Substitutions at the interface between a nanobody and ThiS

The site on ThiS, a thiamine biosynthesis protein from Bacillaceae, poses a problem of mixed chemistry. Aromatic and aliphatic side chains lie beside charged ones and exposed backbone, so a binder must cover nonpolar surface while compensating polar groups for the water they lose. All structures and binding outcomes described here are computed predictions, and none comes from an assay.

Target sequence: MMIQLNGRKITVDNGITTVQKLLEAYQLDNRIVIVEKNKEIIDKSNYTDEQLQENDVVELVHFVGGG

Starting nanobody (VHH) sequence: QVQLQESGGGLVMTGGSLRLSCAVSGRTSDNGVDAWFRQAPGKEREFVSGMLVRARVTYSADSVKDRFTISRDKTKNTVYLQMNSLKPEDTAVYYCAAAKELRSLNLERESDFDYWGQGTQVTVSS

Folding the sequences together gives this model.
Amino acid sequence: MMIQLNGRKITVDNGITTVQKLLEAYQLDNRIVIVEKNKEIIDKSNYTDEQLQENDVVELVHFVGGG
Amino acid sequence: QVQLQESGGGLVMTGGSLRLSCAVSGRTSDNGVDAWFRQAPGKEREFVSGMLVRARVTYSADSVKDRFTISRDKTKNTVYLQMNSLKPEDTAVYYCAAAKELRSLNLERESDFDYWGQGTQVTVSS
Repeated sequence: MMIQLNGRKITVDNGITTVQKLLEAYQLDNRIVIVEKNKEIIDKSNYTDEQLQENDVVELVHFVGGG
Repeated sequence: QVQLQESGGGLVMTGGSLRLSCAVSGRTSDNGVDAWFRQAPGKEREFVSGMLVRARVTYSADSVKDRFTISRDKTKNTVYLQMNSLKPEDTAVYYCAAAKELRSLNLERESDFDYWGQGTQVTVSS
């Protein structure tokens, strides 16, 4: 399946079907992140149910420590 | 320390196929990225394709995305690049590279990669 992530087209395995699984692949599942899918903010309580579809446009914004 | 050994390069006709292999030894975590880069004569080294070690998430340069596929066999600790529909402009030294951790969401930044193989020559003749 192909999606756009932060402006780049990536291919994700067929087992990566939800926002939660995408975050786990990038090791962001235990970080503070803002997730937009197709210009809609996805609430954290919905990550496990929010499906990824072909050509979805996903933006991930995550905090890094101050420095 | 991670060591990388490429193999599978050679001479091939336009339209042909070739599979490169990269044997990976010494890896201690799955938090990283494996990738292929290439350098044509007189050009800077460029990204070809990359894959997360932990999961099958891949990204390929636009020039090769329909023709090249990165994959991995974890039981053999080997990363592959399947190259189909080869063109003369694919002629280059191909390098296997590894980052021991994911430092950004971009898989293509050369400076993020800690370990590099010696390279294997691919020559595509017309």

Residues are numbered sequentially along each chain, without an antibody numbering scheme. Every substitution is made in the nanobody, and each trial is compared with the current lead, initially the starting design.

Trial 1 combines A55→F in CDR2 with N106→E in CDR3. A55 rests against target A25, and N106 hydrogen-bonds to target R8. The variant is expected to be a weaker binder. No reliable complex emerges; phenylalanine may crowd the target helix, but the two effects cannot be separated.

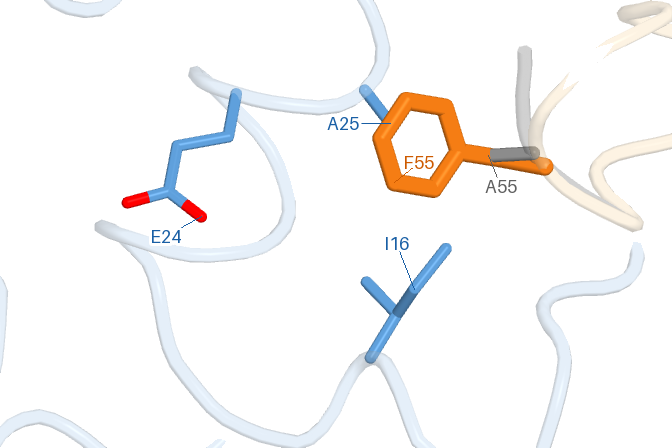
A55→F near target I16, E24 and A25, with the old side chain gray, the new one orange and target residues blue. The close-ups each come from a single predicted structure, whose polar contacts are dashed; the discussion ignores those that don't recur across predictions.

Trial 2 makes R54→Y and L105→G, where R54 contacts target Q27 and L105 lies against target Y26 and L60. A much weaker binder is expected, and its placement is uncertain. Glycine probably leaves nonpolar surface uncovered, although the tyrosine may also contribute.

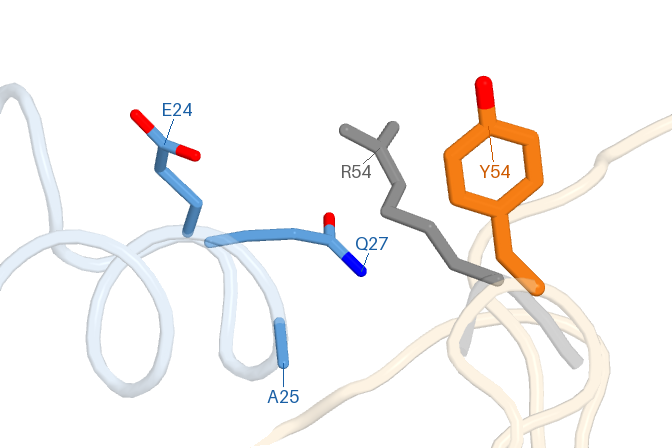
R54→Y, overlaid on the earlier design's pose, near target E24, A25 and Q27.

Trial 3 introduces L52→E at a CDR2 leucine that touches target A25 and Y26. The result is expected to be a much weaker binder. It has no dependable bound model, but burying a carboxylate against these largely nonpolar side chains is a likely cost.

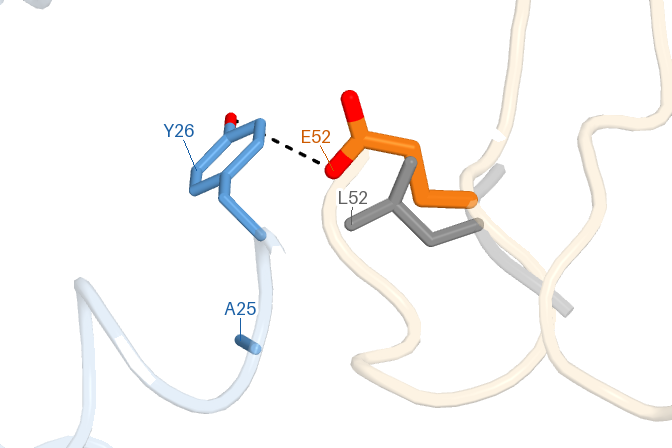
L52→E beside target A25 and Y26.

Trial 4 pairs A55→M, at the contact with target A25, with E108→W, at a salt bridge to target R8. This pair is expected to give a much weaker binder, with no well-defined pose. Loss of the charge pair, added bulk at either position, or both could be responsible.

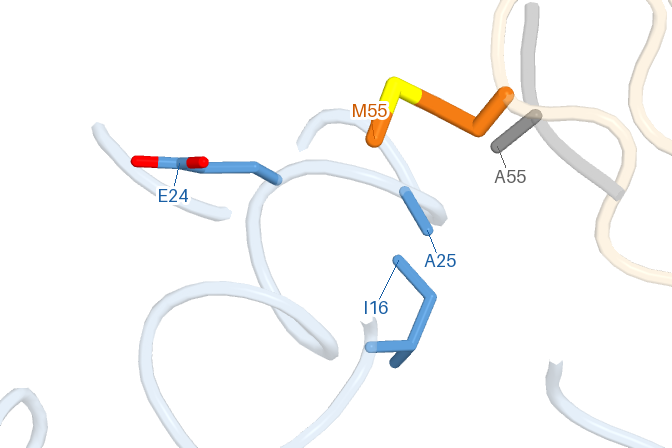
A55→M near target I16, E24 and A25.

In trial 5, L105→G replaces the leucine against target Y26 and L60, while N106→D replaces the amide bonded to target R8. The expectation is a much weaker binder, whose contacts cannot be assigned. Both G105 variants fare badly, suggesting that the leucine matters, though neither isolates it.

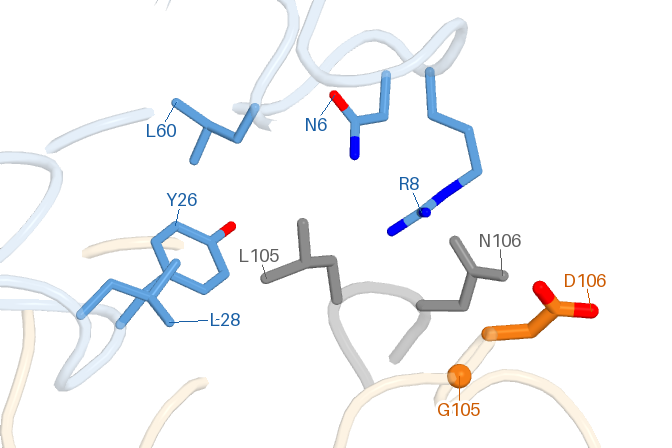
L105→G and N106→D, overlaid on the earlier design's pose, near target N6, R8, Y26, L28 and L60.

Trial 6 applies R56→D and N106→Y. R56 meets target D13 through packing, a salt bridge and a hydrogen bond between backbones, and N106 bonds to target R8. The variant is expected to be a stronger binder and becomes the current lead.

Y106 lies against target R8 and I10 and hydrogen-bonds to the backbone of target L5. D56 keeps the packing and backbone bond but puts a like charge beside target D13. Elsewhere, binder V57 gains contact with target I10, binder L105 reaches target L5, and binder S60 forms a backbone hydrogen bond to target R8, while binder Y59 loosens from target R8 and I10. The tyrosine's broad ring and hydroxyl plausibly outweigh the repulsion, but the gain belongs to the pair.

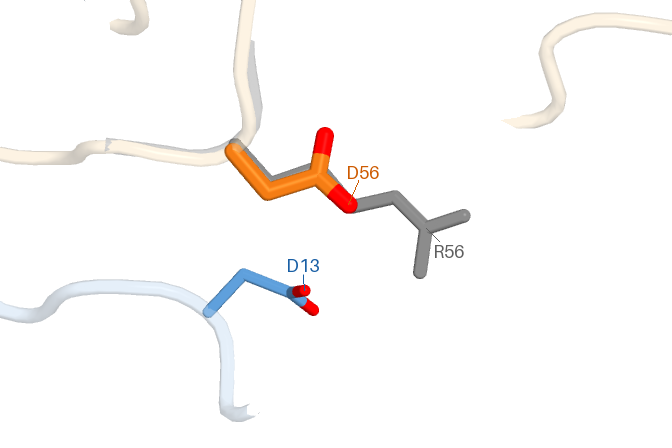
R56→D beside target D13.

Trial 7 tests L52→F at the leucine next to target A25 and Y26. It is expected to yield a much weaker binder, and no convincing complex forms. Because phenylalanine is also nonpolar, size or shape appears to matter here.

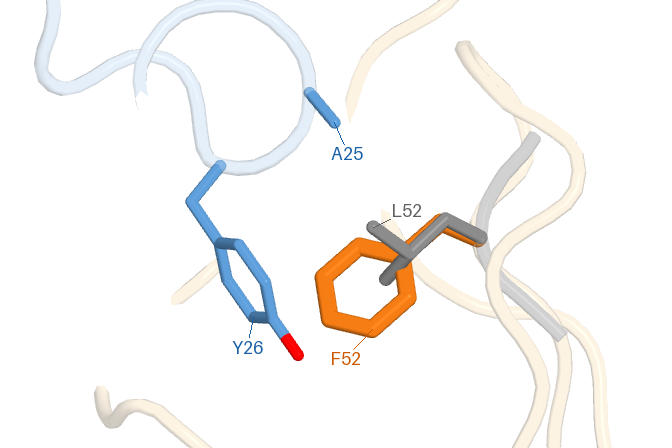
L52→F beside target A25 and Y26.

Trial 8 makes Y106→S, replacing the residue that covers target R8 and I10 and bonds to the target L5 backbone. A weaker binder is expected. S106 only grazes target R8, probably because it is too short to reach the tyrosine's partners. This supports a role for Y106 in the earlier gain.

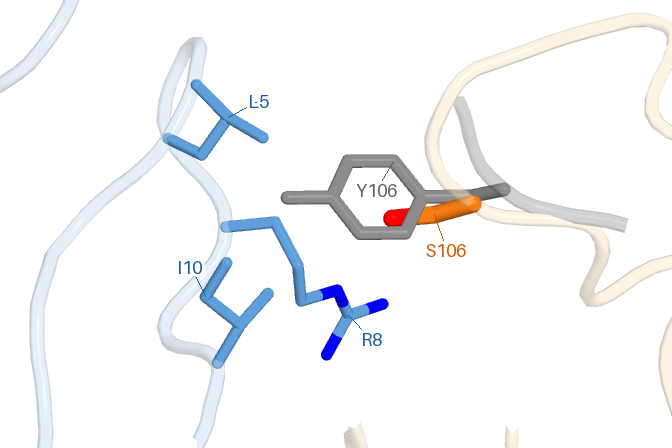
Y106→S near target L5, R8 and I10.

Trial 9 places L52→R at the contact with target A25 and Y26. This design is expected to be a much weaker binder. Its binding geometry is unresolved, but a long, charged side chain seems poorly suited to the space that leucine fills.

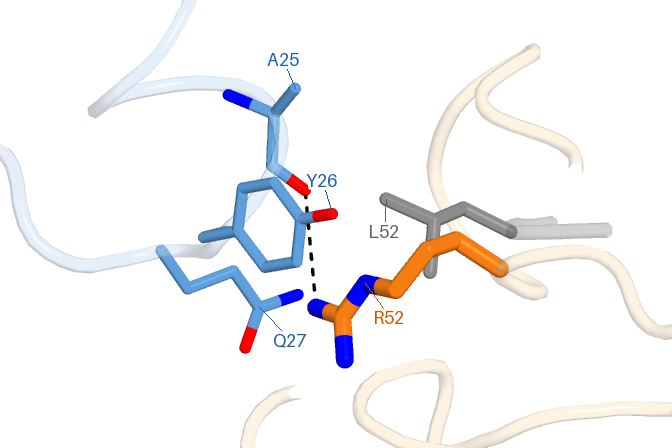
L52→R near target A25, Y26 and Q27.

With L52→Y, trial 10 changes the same leucine against target A25 and Y26. A much weaker binder is again expected, without a trustworthy pose. The agreement with phenylalanine suggests that there is little room for an aromatic ring.

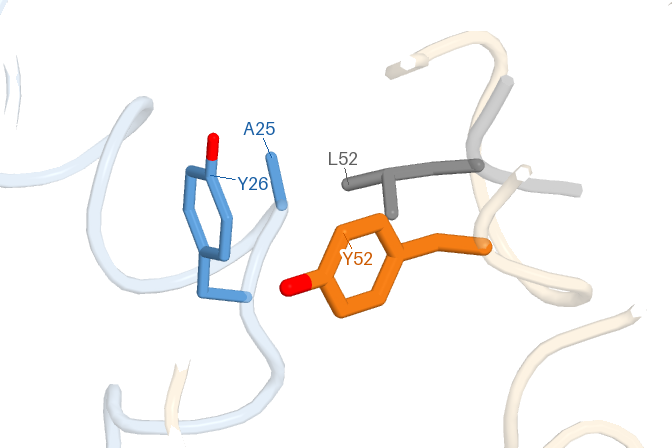
L52→Y beside target A25 and Y26.

Trial 11 combines L102→W and Y106→H in CDR3. L102 touches target Y26, and Y106 engages target L5, R8 and I10. Together they are expected to make a weaker binder. W102 contacts target Y26 and L28, while H106 retains the backbone bond and lies against target L5 and R8, losing target I10. Either ring may fit less well, and the contacts do not settle which.

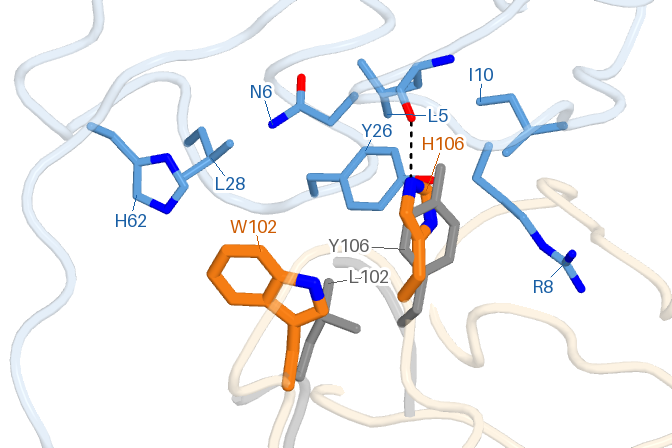
Y106→H and L102→W among target L5, R8, I10, Y26 and L28.

Trial 12 makes R54→Q and L105→W. In the current lead, R54 touches target A25 and Q27, and L105 touches target L5, N6 and Y26. The variant is expected to be a much weaker binder. Yet Q54 contacts and hydrogen-bonds to target Q27, and W105 spreads over target N6, Y26, L28, L60 and H62. These contacts do not explain the loss, though the bulky indole may strain the fit.

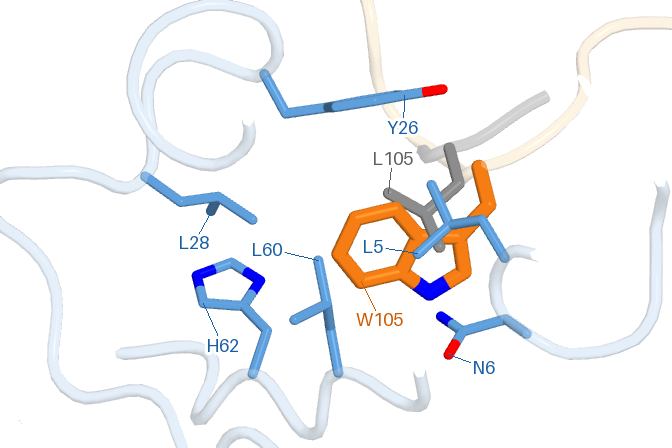
L105→W among target L5, N6, Y26, L28, L60 and H62.

Trial 13 applies L102→W alone, at the leucine resting on target Y26. The expected result is a much weaker binder. W102 keeps target Y26 and adds target L28, but binder V57 loses target I10, hinting that the larger ring displaces other parts of the interface. This substitution could therefore account for the decline in trial 11 without any harm from histidine.

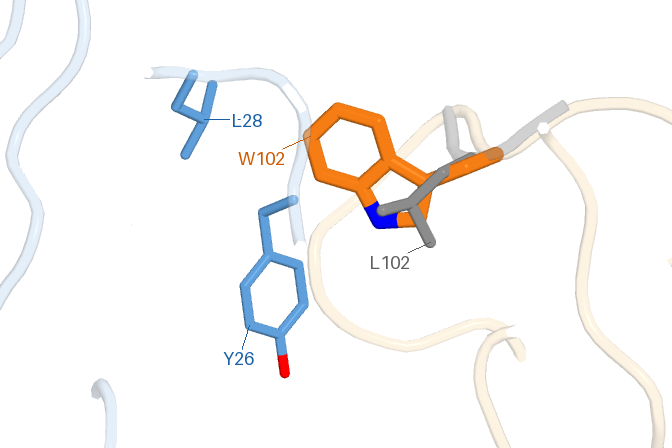
L102→W beside target Y26 and L28.

Trial 14 joins L52→Y with Y59→R. L52 sits against target A25 and Y26, whereas Y59 only brushes target R8 and I10. The combination is expected to be a much weaker binder and cannot be placed reliably. Tyrosine at 52 is similarly damaging alone, so little can be inferred about R59.

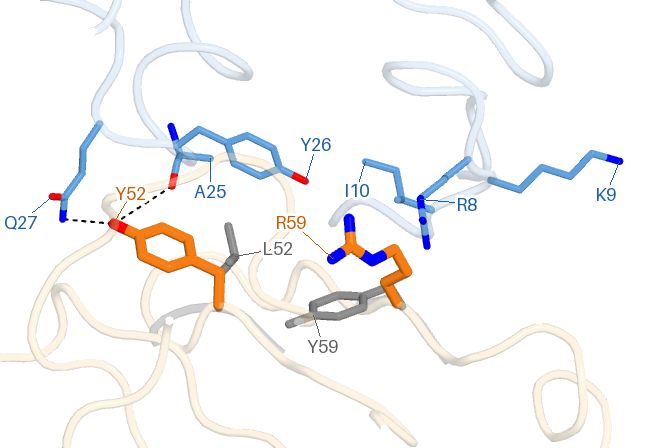
L52→Y and Y59→R near target R8, K9, I10, A25, Y26 and Q27.

Trial 15 introduces R54→N and D56→N, where R54 contacts target A25 and Q27 and D56 lies against the like-charged target D13. The variant is expected to be a comparable binder, and the current lead stays. N54 scarcely reaches target Q27, while N56 keeps the packing and backbone bond to target D13. Relief of repulsion may offset lost packing, or neither side chain may matter much.

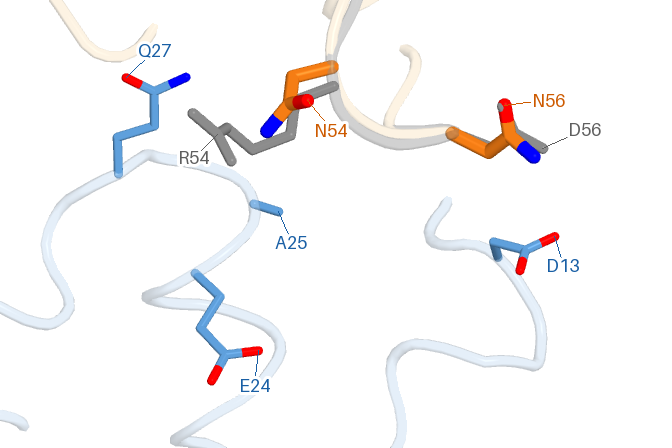
D56→N and R54→N near target D13, E24, A25 and Q27.

Trial 16 makes D56→R and Y59→Q. D56 contacts target D13 and bonds to its backbone, and Y59 has only marginal contact with target R8 and I10. A stronger binder is expected, and both substitutions pass into the current lead.

Q59 settles against target R8 and I10. R56 keeps the packing and backbone bond without the like charge, although its original salt bridge does not return. Binder N31 gains a backbone hydrogen bond to target Q27, and binder Y106 gains contact with target N6 while losing its bond to target L5. Binder S60 loses its bond to target R8, and binder L105 leaves target L5. The slimmer glutamine and the removal of repulsion may both help.

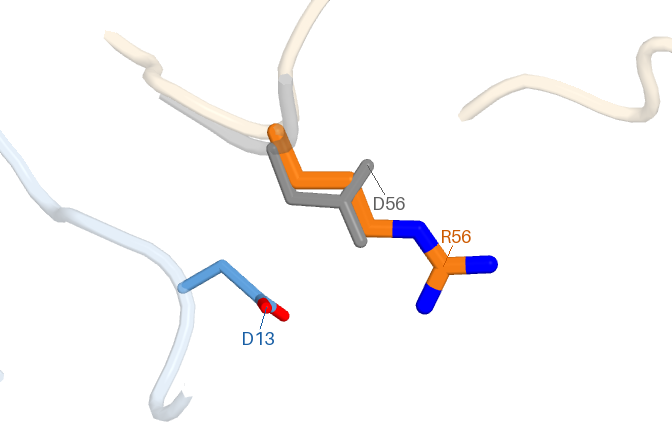
D56→R beside target D13.

Trial 17 tests A55→S at the alanine resting on target A25. This variant is expected to be a stronger binder and takes over as the current lead. S55 preserves the packing and adds a hydrogen bond to the target A25 backbone. That bond, made with little extra bulk, apparently outweighs the loss of packing by binder N31 on target Q27 and binder L52 on target A25, and of the backbone bond from binder R56 to target D13.

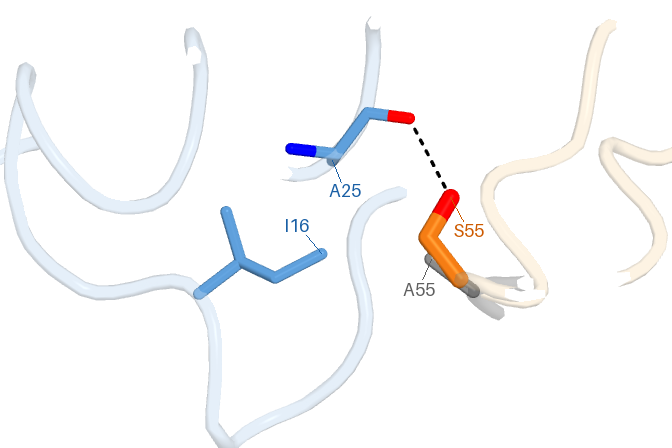
A55→S near target I16 and A25.

In trial 18, S55→G replaces the serine that touches and bonds to target A25. The change is expected to produce a weaker binder. G55 makes no persistent contact and binder V57 loses target V12, although binder L52 recovers target A25 and binder R56 re-engages target D13. These recovered contacts seem not to compensate for the serine's own.

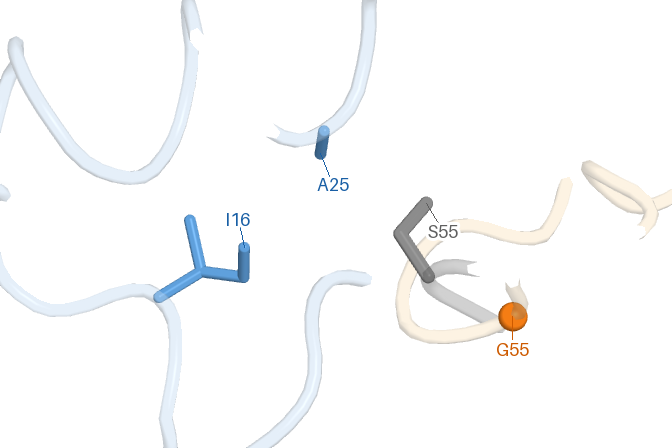
S55→G near target I16 and A25.

Trial 19 makes E108→Q at the glutamate that forms a salt bridge with target R8. A much weaker binder is expected, with no reliable bound arrangement. Glutamine is nearly the same size but neutral, so the negative charge is probably what this position supplies.

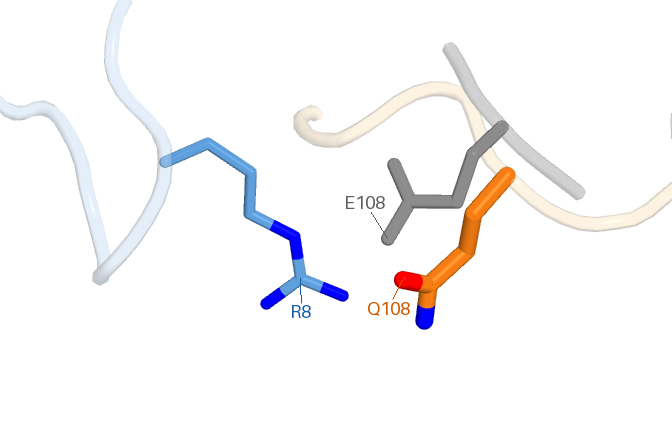
E108→Q, overlaid on the earlier design's pose, beside target R8.

The best design overall comes from trial 17 and carries A55→S, Y59→Q and N106→Y, with position 56 back at arginine. Its interface is modelled with confidence, and it is expected to be a much stronger binder than the starting nanobody.

Final sequence: QVQLQESGGGLVMTGGSLRLSCAVSGRTSDNGVDAWFRQAPGKEREFVSGMLVRSRVTQSADSVKDRFTISRDKTKNTVYLQMNSLKPEDTAVYYCAAAKELRSLYLERESDFDYWGQGTQVTVSS

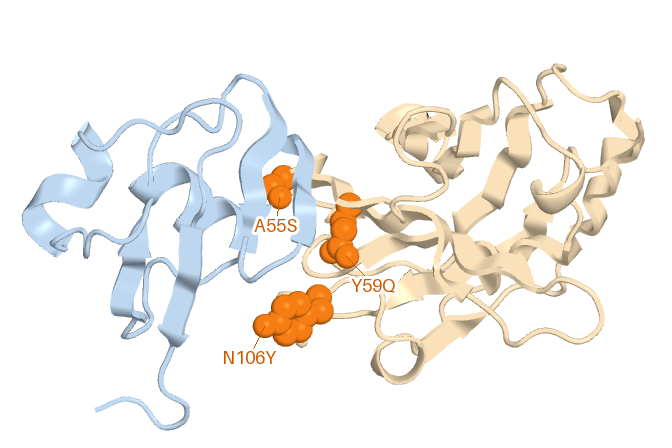
The final complex, with the target pale blue, the binder pale orange and the side chains from A55→S, Y59→Q and N106→Y as orange spheres.

The predictions favor a binder that surrounds target Y26 with moderately sized aliphatic side chains, here L52, V57, L102 and L105, while binder T58 pairs its backbone with target T11. Around target R8, they favor a negative charge at binder position 108, tyrosine at 106 and, on evidence from a paired substitution only, glutamine at 59. Position 55 suits a small hydrogen-bond donor that reaches the target A25 backbone, whereas 54 and 56 appear more tolerant. The predictions argue against charged or aromatic residues at 52, tryptophan at 102, glycine at 55, serine at 106 and loss of charge at 108. Glycine and tryptophan at 105 also look unfavorable, although each is tested only alongside another substitution.